Interviewer: The target is a bacterial DUF4367 domain-containing protein, with this sequence: MGWFGKKKEWDTQKSDANKNRLRELFNGVMENGNSYNIVYGYGLNIKNSSYIIARKTTYTYTSLIIGYRESDMSIVLLQTTPELEGCSEAEIFKKDNIKKAKIATGMYTIYHQGGLMAGYTQFAILAENDEKFLAYVYQPEEYDKFHTFFKKFSGK

The starting design is a 91-residue minibinder: SHFKNLSPREERLAREIAQLLAEDQMTGGNDTATLSAVKEGNIITIVVIVESRIDEGGNYQFRIIFLEANIRAEDLEAALERVREYMRRKQ

The two are predicted to dock like this:
């Protein structure tokens, strides 16, 4: 007896509506927003600790609109809600003003310039977002395009 | 049921532990918690998952706290007292 794998069907109307909303939010914050390509992603921080009699793992997800532009090698991060009902101020990184950037284990990392307490920003992008705490987006082409850009961004 | 292979006494104790841990981690009325426990051999594994939405100061975050305790069945009552003592000191 054979079990056939189920074909995954995406709600393209919902995904396209969300992509349009992502563009609206981005353009509402960034001057010349249409000069940027955008993709949807999330920040993830994982913290492990001891807690009384238990092990505690804290997963912190941040829903992100990620803009990028090859002409000035910039990446723009905006936090938004999974319902796409508002966004933060922009965090802007340029190739010339970061310590370094890299791709590891499916995550994109930008290390900030600075002294001893310099931080980093880390995010992931999925071609298919179906998690309840993320906006519903089907974006394989946008994912591939961003990946190619980030390799250039992270290069020397 | 999310509580499996536990005696009635063990389930009562494990549930109270899980409830106290969850309550301590919840930050608001929109948080949700999932409590579970299973006994396998002499070990009771208690799992608590707390999901939180954080919208503060322009931050838009979703947080999942995963707690796992592995307790020998004979130590369950002592474990509950340790949790209660922690909660008392926190006040």
């Amino acid at each position: 007896m054979g079990w056939f794998g189920k074909k995954k069907e995406w709600d393209t109307q919902k995904s396209d509506a969300n992509k349009n909303r992502l563009r609206e939010l981005f353009n509402g914050v960034m001057e010349n927003g249409n000069s940027y390509n955008i993709v949807y992603g999330y920040g993830l921080n994982i913290k492990n600790s001891s807690y009384i009699i238990a092990r505690k793992t804290t997963y912190t997800y941040t829903s992100l609109i990620i803009g990028y532009r090859e002409s000035d090698m910039s990446i723009v991060l905006l936090q938004t809600t999974p319902e796409l009902e508002g966004c933060s101020e922009a965090e802007i990184f340029k190739k010339d003003n970061i310590k370094k950037a890299k791709i590891a284990t499916g995550m994109y990392t930008i290390y900030h310039q600075g002294g001893l307490m310099a931080g980093y920003t880390q995010f992931a992008i999925l071609a298919e977002n179906d998690e309840k705490f993320l906006a519903y987006v089907y974006q394989p082409e946008e994912y591939d395009k961003f990946h190619t850009f980030f390799k250039k961004f992270s290069g020397k | 049921s999310h509580f499996k292979n536990l005696s009635p006494r063990e389930e009562r104790l494990a549930r109270e532990i899980a409830q106290l841990l969850a309550e301590d981690q919840m930050t608001g009325g929109n948080d949700t918690a999932t409590l579970s426990a299973v006994k396998e051999g002499n070990i009771i594994t208690i799992v608590v998952i707390v999901e939180s939405r954080i919208d503060e100061g322009g931050n838009y975050q979703f947080r999942i706290i995963f707690l796992e305790a592995n307790i020998r069945a004979e130590d369950l009552e002592a474990a509950l007292e340790r949790v209660r003592e922690y909660m008392r000191r926190k006040q």

Where do they meet?

Designer: The binder's third strand pairs with a target strand, making backbone hydrogen bonds to target Arg55, Thr57, Tyr59 and Tyr61. At one end, the binder's helices rest against target Tyr51, Ile52 and Ile53. At the other, binder Tyr60 lies by the target loop around Thr81. These structures and all the binding effects that follow may be plausible, but they are computed, not measured.

Interviewer: What does the first round's mutation, R82M, do?

Designer: Binder Arg82, in the second helix, touches target Ile53. Predicted affinity is essentially unchanged, so the starting sequence remains the working design. Methionine touches the same isoleucine, suggesting that this contact needs no charge.

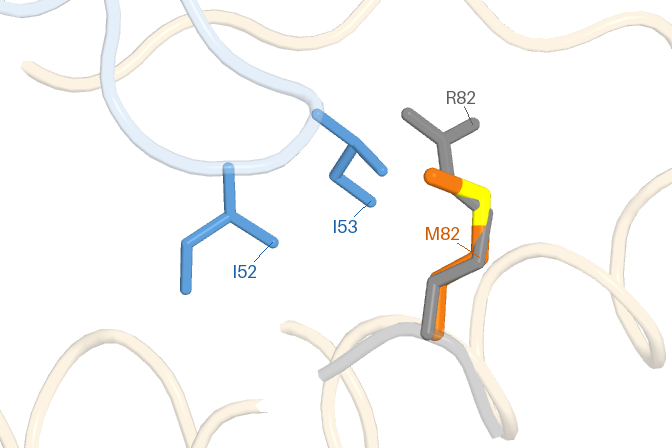
R82M is shown near target Ile52 and Ile53, with the old side chain gray, the new one orange and target residues blue. Here and below, any dashes link polar atoms that lie close in one sampled model; some don't hold up in repeat predictions, and the text doesn't count them.

Interviewer: And K4E?

Designer: Binder Lys4 sits in a loop, with no lasting hold on the target. The mutation is predicted to be harmless, but brings no gain and is not kept. Glutamate makes no lasting contact either, probably why the charge reversal matters little.

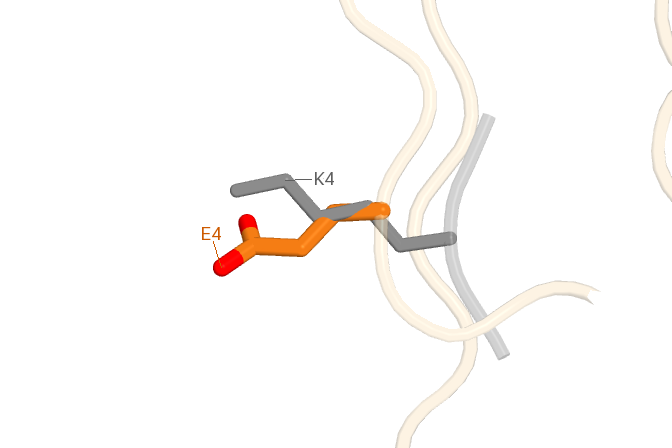
K4E is shown with no target residue near enough to draw.

Interviewer: What about Y86H?

Designer: Binder Tyr86, in the second helix, leans on target Ile52. The variant comes out level in the prediction, so tyrosine stays. Histidine's smaller ring still reaches that isoleucine and seems an adequate substitute.

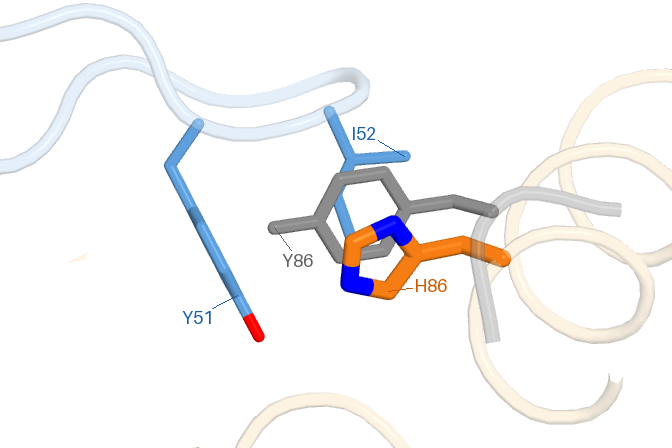
Y86H appears beside target Tyr51 and Ile52.

Interviewer: How do V47I and F66R fare together?

Designer: Binder Val47, in the second strand, has no persistent target contact, while binder Phe66 pairs through its backbone with target Thr57. Predicted affinity increases, and both mutations enter the working design.

Binder Ile47 stays off the interface, and Arg66 keeps the backbone bond. Farther away, binder Tyr60 leaves target Gln79 and Thr80, settles against target Ser63 and Pro82, and hydrogen-bonds to the backbone of target Phe133. Isoleucine might fill out the binder's fold, or arginine might suit the strand's surface better, but neither can be credited alone.

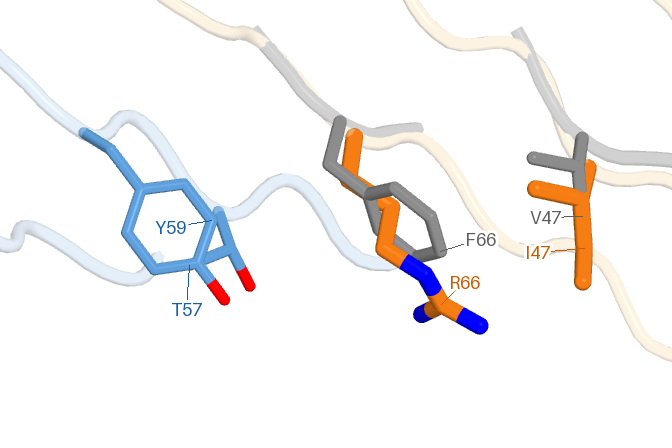
F66R and V47I are shown with target Thr57 and Tyr59.

Interviewer: What happens with Y60H and R66T?

Designer: Binder Tyr60 has those new contacts plus target Thr81, and binder Arg66 pairs with target Thr57. The combination is disfavored by the calculation and dropped. Binder Thr66 preserves the pairing, but His60 retains only target Thr81. A new hydrogen bond from binder Gln61 to target Thr62 apparently fails to compensate. Losing tyrosine's reach and hydroxyl is a plausible cause, though R66T may contribute.

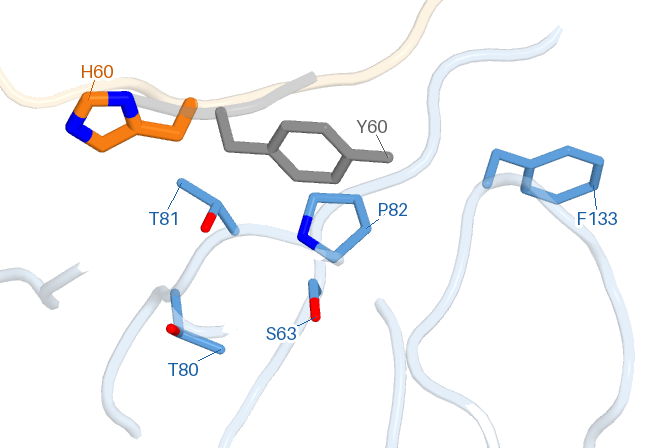
Y60H is shown among target Ser63, Thr80, Thr81, Pro82 and Phe133.

Interviewer: And Y86H on the current working design?

Designer: Here binder Tyr86 touches both Tyr51 and Ile52 of the target. The mutation is computed to be favorable and is carried forward. Histidine touches only target Ile52, and binder Phe62 loses its packing against target Tyr61. These contacts don't explain the gain. Since the same mutation is neutral without V47I and F66R, its value seems to depend on the surrounding sequence.

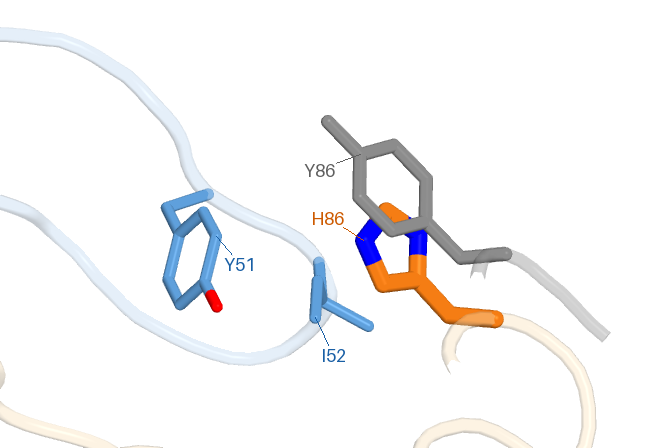
Y86H is drawn with target Tyr51 and Ile52.

Interviewer: What about A69L with H86Y?

Designer: Binder Ala69, in the third strand, nestles against target Ile53 and Ala54, and binder His86 meets target Ile52. The pair comes out far behind in the prediction and is discarded. Both replacements keep those partners, yet binder Tyr60 loses target Ser63, Pro82 and Phe133. Leucine may crowd a tight spot, but this round also undoes the preceding gain, so the effects can't be separated.

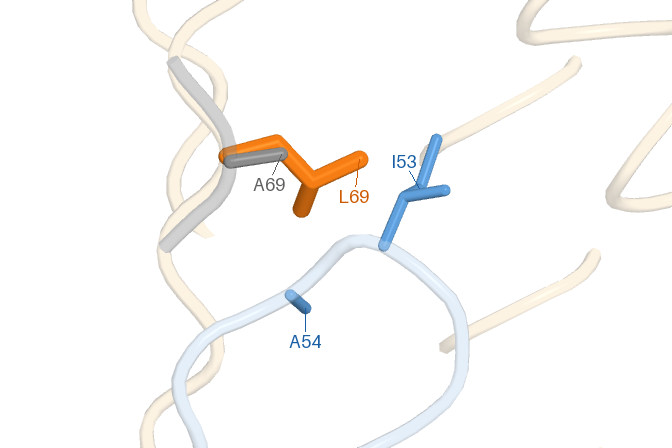
A69L appears next to target Ile53 and Ala54.

Interviewer: How does L21M do?

Designer: Binder Leu21, in the first helix, rests on target Tyr51. Predicted affinity decreases, so leucine stays. Methionine meets the same ring, leaving no obvious explanation in the contacts. Perhaps the branched, less flexible leucine fits more snugly.

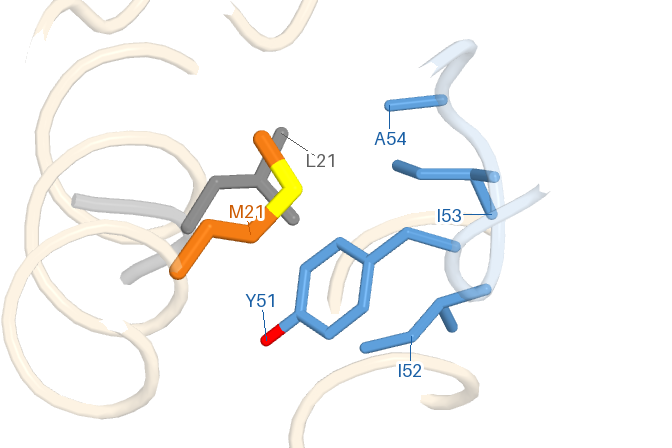
L21M is shown with target Tyr51, Ile52, Ile53 and Ala54.

Interviewer: And R63W?

Designer: Binder Arg63 lies against target Thr58, across the paired strands. The mutation is predicted to be very harmful and is rejected. Tryptophan contacts target Thr60 instead. Its rigid bulk probably cannot follow the path of arginine's slender chain.

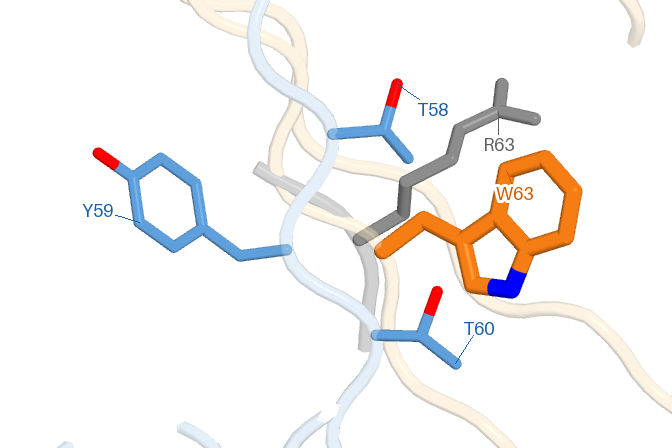
R63W is shown alongside target Thr58, Tyr59 and Thr60.

Interviewer: What does Q61N do?

Designer: Binder Gln61, early in the third strand, touches target Thr60. Predicted affinity decreases sharply, and glutamine is retained. Asparagine keeps that contact and adds a hydrogen bond to target Thr62, but neighboring binder Tyr60 lets go of target Ser63, Pro82 and Phe133. The shorter side chain may make its bond at the expense of the tyrosine's placement.

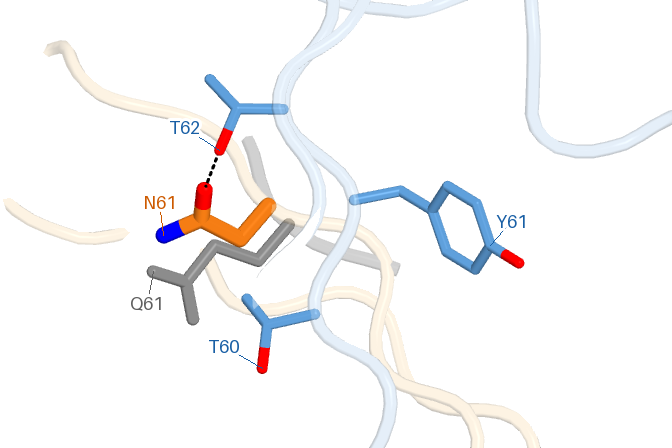
Q61N appears with target Thr60, Tyr61 and Thr62.

Interviewer: What about M87R?

Designer: Binder Met87, in the second helix, only grazes target Tyr51 and Ile52. The calculation shows no real preference, so methionine stays. Arginine finds no stable partner. Binder Gln25 and Leu67 lose target Tyr51, while binder Leu67, Val83 and His86 gain target Ala54, Ile52 and Tyr51, respectively. These shifts may cancel out.

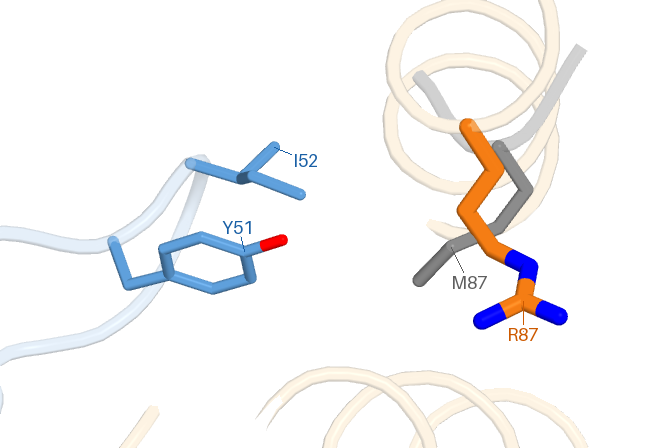
M87R is drawn near target Tyr51 and Ile52.

Interviewer: And Q25W?

Designer: Binder Gln25, in the first helix, hydrogen-bonds to target Tyr51 and Lys56 and also lies against that tyrosine. Predicted affinity holds about steady, and the mutation is not adopted. Tryptophan presses against both residues without the bonds, while binder Leu67 gains target Ala54 and binder Val83 gains target Ile52. Added packing may offset the lost polar interactions.

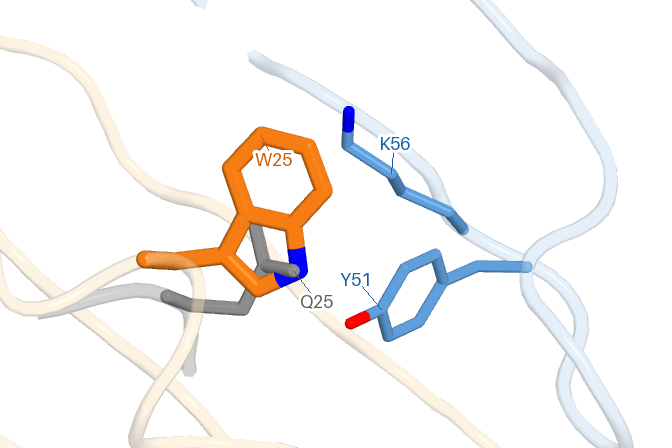
Q25W is shown beside target Tyr51 and Lys56.

Interviewer: How does F62W fare?

Designer: Binder Phe62 pairs with the backbone of target Tyr61 and sets its ring against target Phe133. The mutation is computed to be unfavorable and is set aside. Tryptophan keeps both interactions and adds packing with target Tyr61 and Lys132, so lost contacts are not the explanation. The larger ring may fit only with strain.

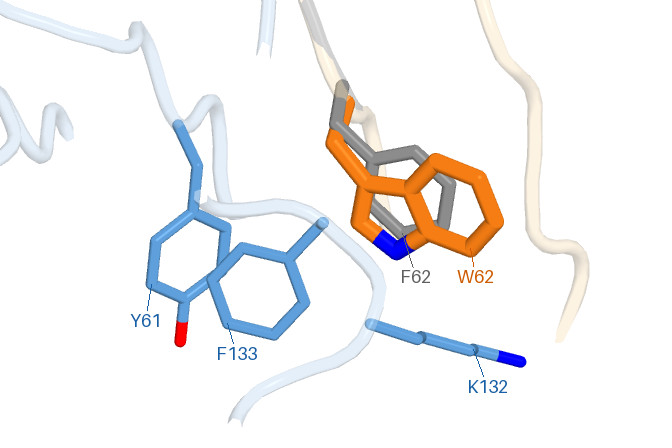
F62W appears among target Tyr61, Lys132 and Phe133.

Interviewer: What happens with F62E and R66E?

Designer: Binder Phe62 has the same starting contacts, and binder Arg66 pairs with target Thr57. The combination is strongly disfavored by the calculation and is not kept. Both backbone bonds survive, but binder Glu62 trades target Phe133 for Pro82 and sits near the negatively charged target Glu83. Binder Tyr60 also loses target Ser63, Pro82 and Phe133. Repulsion and lost aromatic packing are likely costs, though the share due to R66E is unknown.

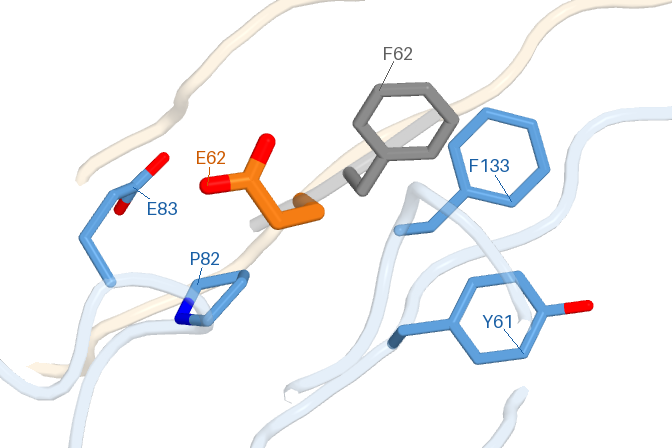
F62E is shown with target Tyr61, Pro82, Glu83 and Phe133.

Interviewer: And L21Y with A69G?

Designer: Binder Leu21 touches target Tyr51, and binder Ala69 touches target Ile53 and Ala54. Predicted affinity decreases greatly, so neither mutation is retained. Binder Tyr21 reaches target Tyr51, Ile52 and Ala54, but glycine scarcely brushes alanine's former partners. Binder Tyr60 exchanges target Ser63, Pro82 and Phe133 for Thr80, Gly86 and Cys87. Glycine may leave a gap and loosen the strand, or the new tyrosine may crowd the patch.

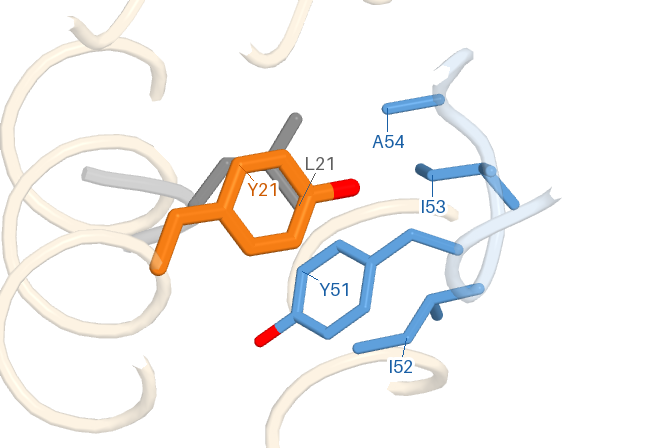
L21Y is drawn with target Tyr51, Ile52, Ile53 and Ala54.

Interviewer: What about L67E with A69L?

Designer: Binder Leu67, in the third strand, lies against target Tyr51 and Lys56, while binder Ala69 meets target Ile53 and Ala54. This variant comes out far behind in the prediction and is dropped. The binder shifts on the target. Its Glu67 forms a salt bridge with target Lys56 and a hydrogen bond to target Thr58, and its Leu69 touches target Ala54 and Lys56. Target Tyr51 loses contact with binder positions 21, 24 and 67. The new polar bonds probably cannot repay the disrupted hydrophobic cluster, although either mutation could be responsible.

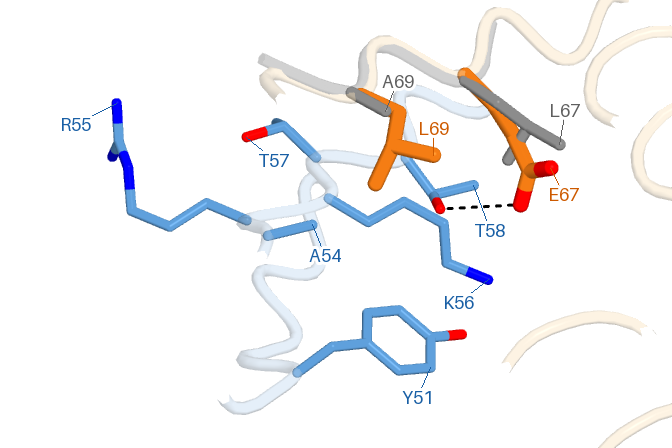
L67E and A69L are shown with target Tyr51 and Ala54 through Thr58, with the old binder overlaid on the new pose.

Interviewer: Which design is best overall?

Designer: The working design from round six, carrying V47I, F66R and Y86H. It comes out far ahead of the start in the prediction, with a confidently modelled interface. Its sequence is: SHFKNLSPREERLAREIAQLLAEDQMTGGNDTATLSAVKEGNIITIIVIVESRIDEGGNYQFRIIRLEANIRAEDLEAALERVREHMRRKQ

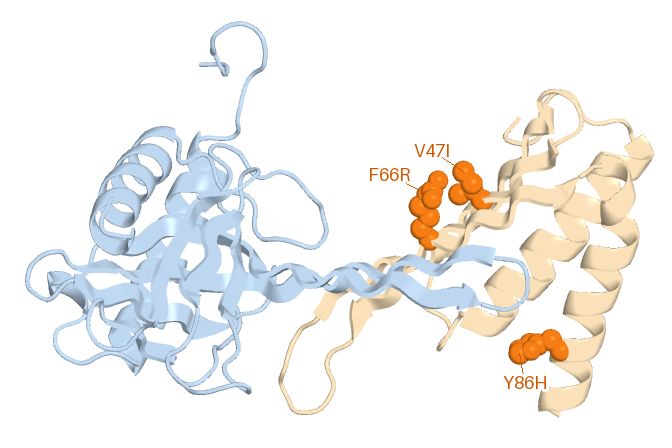
The whole final complex shows the target in pale blue, the binder in pale orange and the side chains that differ from the start as orange spheres.

Interviewer: What does this target want from a binder?

Designer: The predictions favor a strand paired through binder positions 62, 64, 66 and 68, supported at both ends. At one end, binder Tyr60 and Phe62 offer aromatic rings to the region around target Pro82 and Phe133, and binder Arg53 forms a salt bridge with target Glu83. At the other, binder Leu21, Asp24, Gln25 and Leu67 surround target Tyr51, binder Glu68 meets target Arg55, and the small binder Ala69 fits against target Ile53 and Ala54.

They also favor keeping the long, flexible binder Gln61 and Arg63, and combining Ile47 and Arg66 with His86. Binder positions 4, 25, 82 and 87 each tolerate the one replacement tried.

They disfavor tryptophan at binder position 62 or 63, methionine at 21 and asparagine at 61. With less certainty, because the mutations come in pairs, they argue against histidine at 60, tyrosine at 21, glutamate at 62 or 67, and enlarging or shrinking Ala69. Throughout, an extra contact is no guarantee of higher predicted affinity, especially when the packing at either end is disturbed.